# Swap by swap through a nanobody's interface with RimP

The target is ribosome maturation factor RimP from Saprospiraceae.

Target sequence: MYTEEIHNLLTIKFLEESFQDCFLVGIEQHGKTISVFLDSDTVISFDRCKAISRFLENEFDQNNWFGTDYILEVSSAGIDRPLTFPRQFIKNIGRGLSVQLNDSQEFNGTLISADQEQLTLSWEEIRKEKNKKIKEIHETKIPYSSIKEAKIIVKI

Starting nanobody, numbered sequentially along the chain: QVQLVESGGGLVQAGGSLRLSCAASGSTLSKYAVGWYRQAPGKQREVVATSLRGVRPKYADSVKGRFTISRDNDKNTVDLQMNNLKPEDTADYYCRALRHIIGYPDLNYWGQGTQVTVSS

The predicted pose of the binder on its target:
Amino acid sequence: MYTEEIHNLLTIKFLEESFQDCFLVGIEQHGKTISVFLDSDTVISFDRCKAISRFLENEFDQNNWFGTDYILEVSSAGIDRPLTFPRQFIKNIGRGLSVQLNDSQEFNGTLISADQEQLTLSWEEIRKEKNKKIKEIHETKIPYSSIKEAKIIVKI
Amino acid sequence: QVQLVESGGGLVQAGGSLRLSCAASGSTLSKYAVGWYRQAPGKQREVVATSLRGVRPKYADSVKGRFTISRDNDKNTVDLQMNNLKPEDTADYYCRALRHIIGYPDLNYWGQGTQVTVSS
């Protein structure tokens, strides 16, 4: 298992201008398959994943860490994966987010801010009174430590 | 917070040598990936050499065999030895320190740069 070494190699790769906004989400190994999940502050393209895969394969072979019989998969974390890290939330400011807390409370709203410790959601409730629509805006700050699961949703 | 200061730039004739130094204050560079970058007028900035503990130094193809990056943890510096300089090496040279922590925004610092001019 070479998780720290792979992280270090990626840190060096991320010094290159074309990859400076990329970040590691996770590394998994199952049998001969090594899976590296990446994301980017902008968009992580197929070409960027392919370039990183070639870089890592070259390093794996030069160091002979996995021999010649391994499968390397470098891919984006994807929109359908739950968000877990502060950088993922920061990237997605402006998107719709569904957040389930550890106590089973659920919030759906727009992610309006995020830092290293917490995010802020905002949502609108429309209340009708005597043929008037009254728009109420709600905000809540949610520490990441209280989150059980967070997912991108269609903006509400 | 890390402050980086480059030094050692100047004018040199083709075939000559210069040694650039990147000195850090405020924190040690021991856990940081450090890159030397250059930017010629009208060109995009490019990384020419990188250093990280536990990883072999990496170099741009255009400088391999001529440039050597080295790290001195006691002085908290990262140096770039540039040998057999060519006019195309003329650029502003920048030091950058990066610490990538899984899932967090990078700790990322730049120096102000030092000018290298290689005359023919």
């Amino acid at each position: 298992m070479y998780t720290e070494e792979i992280h270090n190699l990626l840190t060096i790769k991320f010094l290159e201008e074309s990859f400076q906004d990329c970040f590691l989400v996770g590394i998994e190994q199952h049998g001969k398959t090594i899976s590296v999940f990446l994301d980017s502050d902008t968009v992580i393209s197929f070409d960027r994943c392919k370039a990183i895969s070639r870089f890592l394969e070259n390093e794996f072979d030069q160091n002979n860490w996995f021999g010649t019989d391994y499968i390397l998969e470098v891919s984006s974390a994807g929109i359908d994966r739950p968000l877990t890290f502060p950088r993922q939330f920061i990237k997605n400011i402006g998107r719709g987010l569904s957040v389930q807390l550890n106590d089973s409370q659920e919030f759906n709203g727009t992610l309006i801010s995020a830092d290293q410790e917490q995010l802020t959601l905002s949502w609108e409730e429309i209340r009708k009174e005597k043929n008037k629509k009254i728009k109420e805006i709600h905000e809540t700050k949610i520490p990441y430590s209280s989150i059980k699961e967070a997912k991108i949703i269609v903006k509400i | 917070q890390v402050q980086l200061v480059e030094s050692g730039g100047g004018l040199v004739q083709a075939g000559g040598s210069l040694r650039l130094s990147c000195a850090a204050s405020g924190s040690t560079l021991s856990k940081y990936a450090v890159g030397w970058y250059r930017q010629a007028p009208g060109k995009q900035r490019e990384v020419v050499a990188t250093s990280l503990r536990g990883v072999r130094p990496k170099y741009a193809d255009s400088v391999k065999g001529r440039f050597t990056i080295s790290r001195d943890n006691d002085k908290n510096t990262v140096d770039l030895q540039m040998n057999n300089l060519k006019p195309e090496d003329t650029a502003d040279y920048y030091c950058r320190a990066l610490r990538h922590i899984i899932g967090y925004p990078d700790l990322n610092y730049w120096g102000q740069g030092t000018q290298v001019t290689v005359s023919s």

All structures and outcomes here were computed, and none was measured.

## CDR3 and the flanking loops

Swapping in P105->D left the nanobody about as good a predicted binder as before. The CDR3 proline had rested against target I90 and Q116, whereas the aspartate only grazed target R87 and Q116. A negative charge near an arginine can be useful, but no salt bridge formed, and the starting design remained the incumbent.

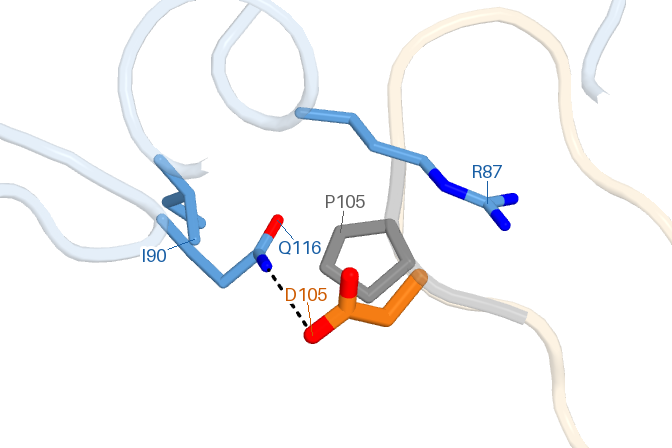
P105->D beside target R87, I90 and Q116, with the old side chain gray, the new one orange and target residues blue. Dashes in these pictures mark polar contacts in a single prediction; the discussion ignores those that don't recur across predictions.

With K58->F + H100->Q, predicted binding went up, and this candidate became the incumbent. In CDR2, K58 had touched target I12 and formed a salt bridge with E59, while F58 found no consistent partner in this model. In CDR3, Q100 kept the backbone hydrogen bond to target H7, traded a hydrogen bond to the target's L24 backbone for one to the C22 backbone, and lost the histidine's packing against T11, F14 and F23. These changes, mostly losses, did not explain the gain, and neither swap could be credited alone.

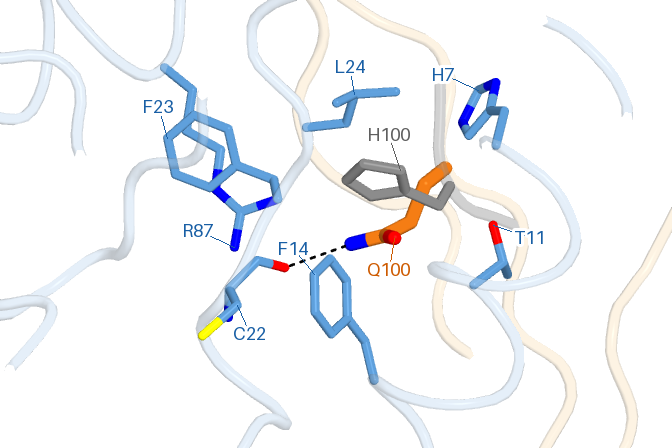
H100->Q among target residues including H7, T11, F14, C22, F23 and L24.

Relative to the incumbent, Y32->F + I102->P seemed to disfavor complex formation in the model, and was dropped. Binder position 32 made no lasting contact with either ring. I102 had lain against target H7, L24 and F85, but proline reached only F85. Lost packing or a stiffer CDR3 could have been responsible, though the swaps were not separated.

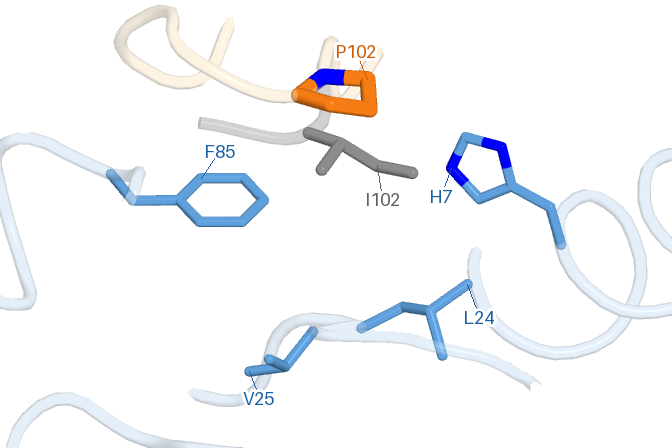
I102->P near target H7, L24, V25 and F85.

## CDR3 near target R87

For I102->K + D106->A, computed binding deteriorated sharply versus the incumbent. The candidate could not be placed reliably on the target, so its new contacts were unknown. The swaps put a charge where isoleucine had met the hydrophobic target residues L24 and F85, and removed the binder's salt bridge from D106 to target R87. Either could have been costly.

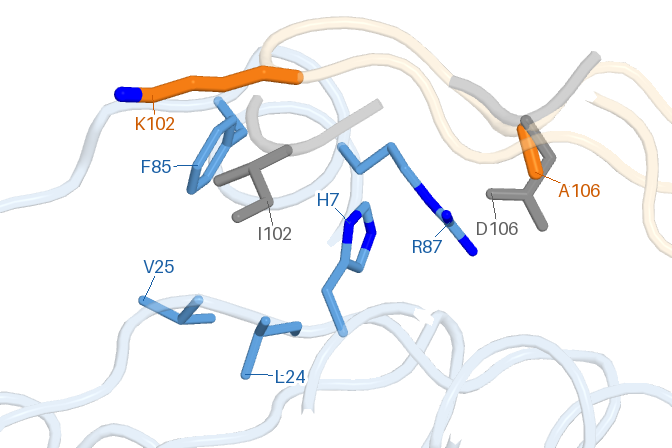
I102->K + D106->A with target H7, L24, V25, F85 and R87.

Against the incumbent, the D106->V candidate lost heavily on predicted affinity. Again, no dependable binding pose emerged. Valine cannot pair with target R87 as aspartate did, and since this swap came alone, it suggested that the salt bridge was an important anchor.

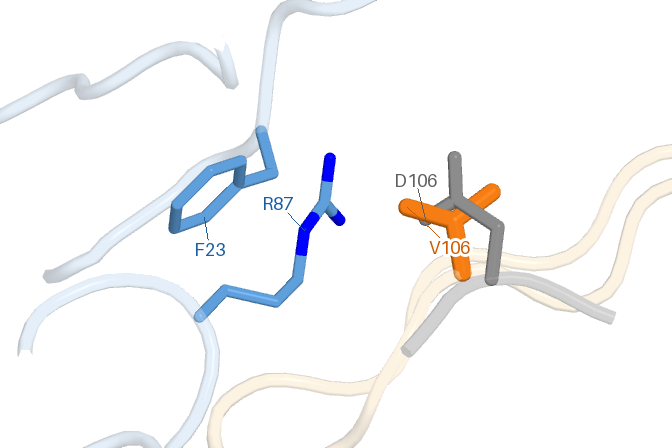
D106->V beside target F23 and R87.

## The target helix from H7 to L15

The A33->G candidate showed greatly reduced predicted binding. A33, in CDR1, had only brushed target T11, I12 and L15, and glycine kept no regular contact. The effects spread further: binder Y37 lost its hydrogen bond to the target L15 backbone, binder V47 and T50 left target E16 and L15, and binder R53 picked up target E4 and N8. The small methyl group may have helped seat the helix, or glycine may have loosened the binder's backbone.

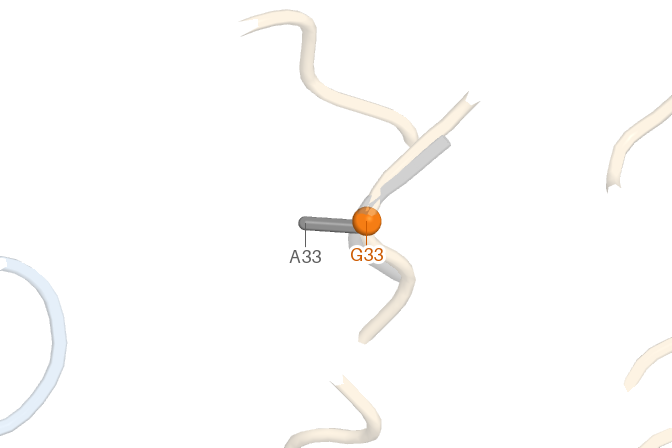
A33->G, with the old binder laid onto the new pose and no target residue close enough to draw.

Swapping in V55->I + L98->V left the nanobody a much weaker predicted binder. In CDR2, the larger I55 still touched target N8 but met L9 instead of I12. In CDR3, the shorter V98 kept target L15 and lost T11, while binder R96 also came away from L15. The fit along this helix appeared sensitive even to conservative changes, although neither swap could be singled out.

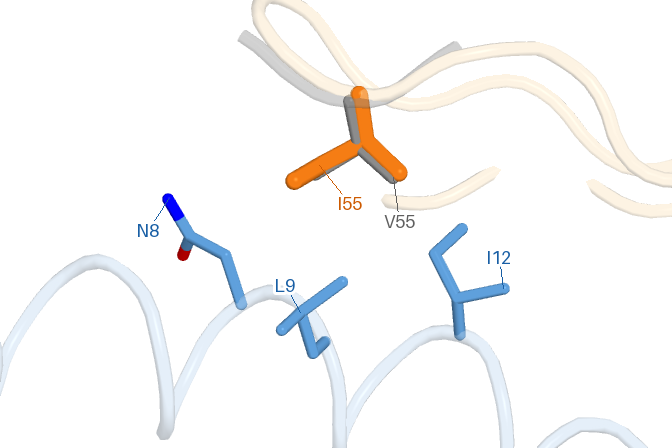
V55->I against target N8, L9 and I12.

With V55->F + Q100->W, modelled binding went far down. No trustworthy pose was found. V55 had sat against target N8 and I12, and Q100 had hydrogen-bonded to target H7 and C22. A bulky aromatic ring at either site might have crowded the interface, so this result offered no support for simply adding surface area.

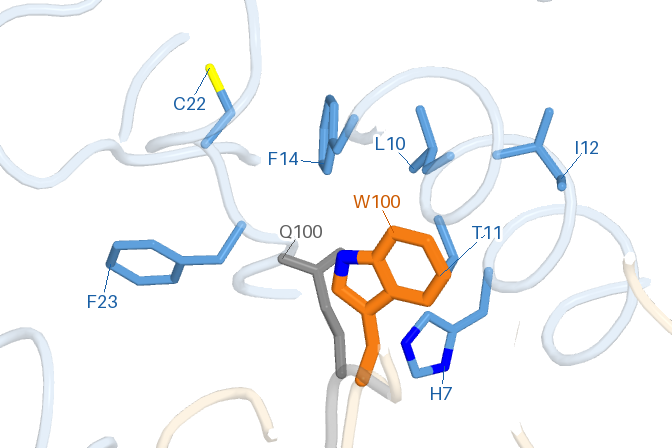
Q100->W, with the variant laid onto the earlier design's pose, near target residues including H7, T11, F14, C22 and F23.

## CDR3 along target F85 to R87

Relative to the incumbent, I101->V + P105->D seemed to favor complex formation in the model, and both swaps were carried forward. I101 had had no consistent partner, while V101 lightly touched target H7 and F85. Where P105 had met only target Q116, D105 nestled against P86 and R87 and hydrogen-bonded to Q116 and the R87 backbone.

Those polar contacts were a plausible source of the gain. However, P105->D alone had made little difference in the starting design, so any benefit probably depended on V101, on the swaps already adopted, or on both.

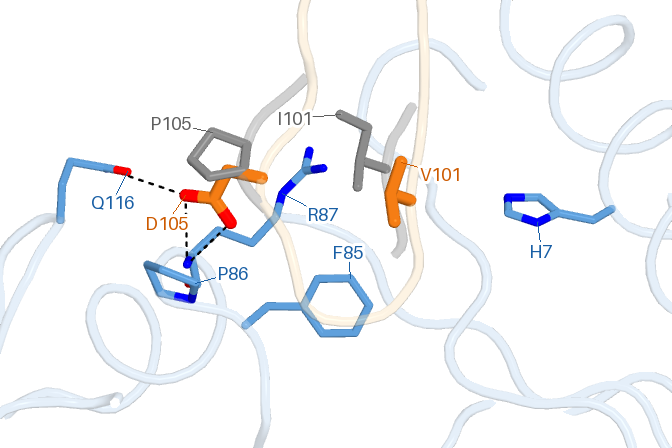
I101->V + P105->D with target H7, F85, P86, R87 and Q116.

For I102->Y + D106->E, predicted binding deteriorated severely versus the new incumbent. Previously, I102 had touched target L24 and D106 had paired with target R87, but this candidate gave no credible pose for comparison. Glutamate keeps the charge and adds a methylene, which might have spoiled the salt bridge's geometry. This pair alone could not rule out the tyrosine as the cause.

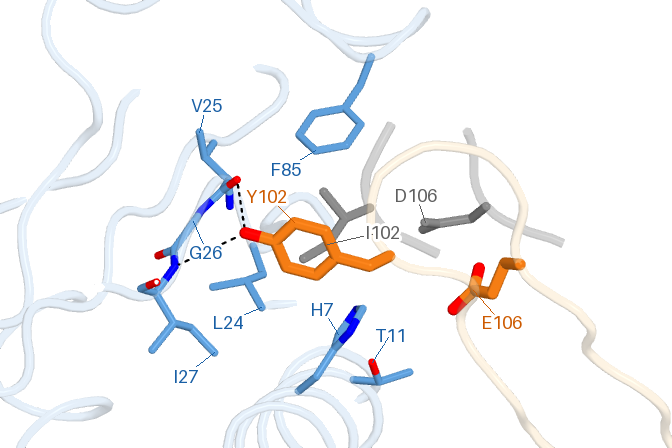
I102->Y + D106->E with target residues including H7, L24, V25 and F85.

## CDR2 and CDR1

Against the incumbent, the P57->S candidate won on predicted affinity and took its place. Neither residue at this CDR2 position made a persistent target contact. Nearby, binder V55 lost its contact with target I12, and binder R56 its hydrogen bond to target Q62, so the contacts did not account for the improvement. Removing proline's backbone constraint may have let the loop settle differently.

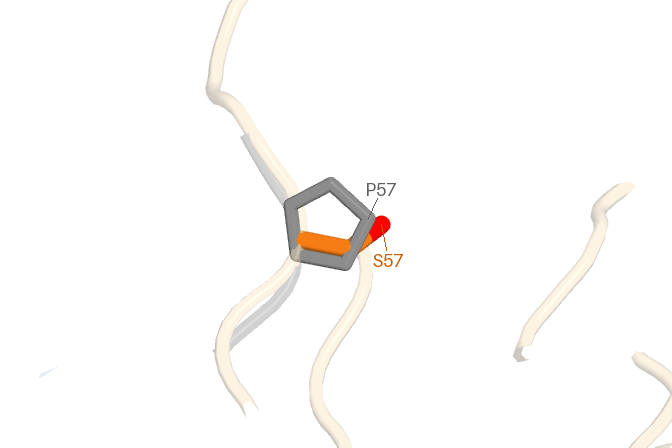
P57->S, with no target residue near enough to be shown.

The A33->N candidate showed much poorer computed binding. Instead of skimming target T11, I12 and L15 as alanine had, asparagine pressed against target N8 and hydrogen-bonded to it. Meanwhile, binder framework residues Y37, R45 and V47 lost their respective links to the target's L15 backbone, E17 and E16. The new hydrogen bond apparently came at the cost of the helix's seating against the framework.

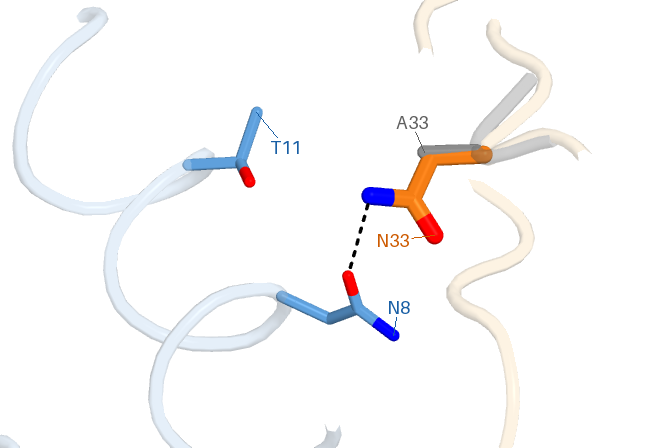
A33->N near target N8 and T11, with the old binder laid onto the new pose.

## The target strand around L24 and the neighboring helix

Swapping in I102->Y left the nanobody a roughly equal predicted binder, so the incumbent stayed. Tyrosine kept isoleucine's contacts with target L24 and F85, added H7 and V25, and made a backbone hydrogen bond to H7. Binder G103 and Y104 gained contacts along target F85 to R87, but binder D105 lost its hold on P86 and R87, and the changes may have cancelled out. Tolerance of tyrosine here made D106->E the likelier culprit in the earlier pair.

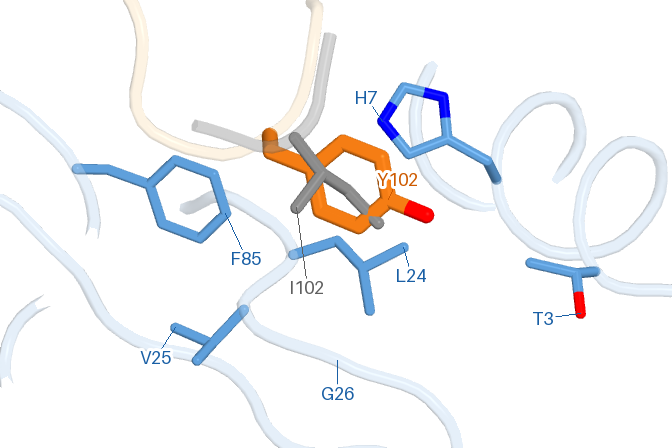
I102->Y among target T3, H7, L24, V25, G26 and F85.

With A33->I + G35->M, expected binding went down steeply. The small CDR1 residues had only skimmed the helix, whereas I33 leaned on target N8, T11 and I12, and M35 on L15. The binder shifted, separating its Y37 from target L15 and its R45 from target E17. The added bulk probably displaced the helix, though each swap's share was unknown.

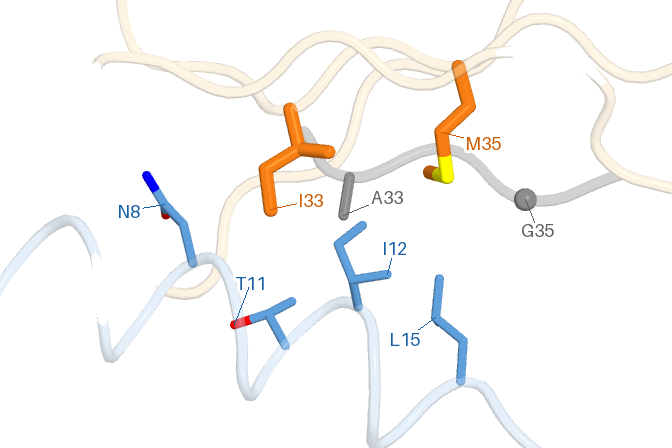
A33->I + G35->M facing target N8, T11, I12 and L15.

Relative to the incumbent, Q100->R seemed to strongly disfavor formation of the modelled complex. Arginine retained the backbone hydrogen bond to target H7 and touched T11, but gave up glutamine's hydrogen bond to the target C22 backbone and its contact with F23. Binder Y37 and R45 again lost target L15 and E17. The long, charged side chain may not have fitted without disturbing the wider interface.

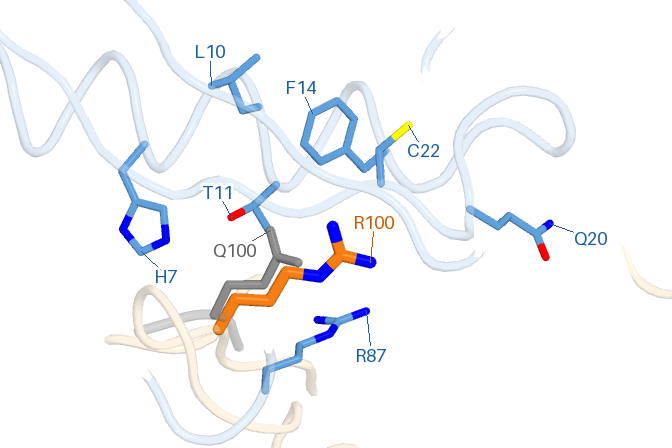
Q100->R among target residues including H7, T11, F14 and C22.

## What RimP wants from a binder

The best design carried P57->S + K58->F + H100->Q + I101->V + P105->D. It was predicted to bind far better than the start, with a confidently modelled interface.

Final sequence: QVQLVESGGGLVQAGGSLRLSCAASGSTLSKYAVGWYRQAPGKQREVVATSLRGVRSFYADSVKGRFTISRDNDKNTVDLQMNNLKPEDTADYYCRALRQVIGYDDLNYWGQGTQVTVSS

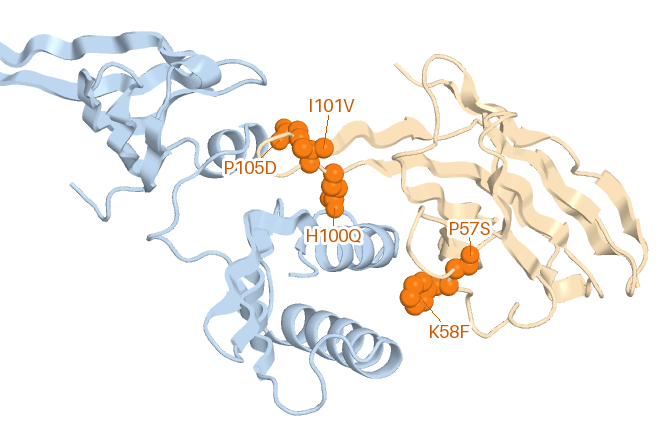
The final complex, with the target pale blue, the binder pale orange and side chains that differ from the start as orange spheres.

Along the target helix, the predictions favored largely nonpolar packing from binder T50, L52, V55 and L98, with a small alanine at 33. In the final model, binder F58 also lay against target I12, F55 and E59, and binder R56 formed a salt bridge with E59. The framework took part too, with binder Y37, V47 and R45 holding target L15, E16 and E17.

In CDR3, the predictions favored a neutral hydrogen-bonding glutamine at 100 for the target C22 backbone, and isoleucine or tyrosine at 102 for target L24 and F85. They also favored aspartate at 106 for target R87 and, together with V101, aspartate at 105 for target Q116 and the R87 backbone.

They argued against replacing A33 or D106, or putting arginine at 100. Paired swaps also cast doubt on extra bulk at 35, 55 or 100, a shorter side chain at 98, and proline or lysine at 102. New local contacts did not rescue candidates that lost the framework's grip on target L15 to E17.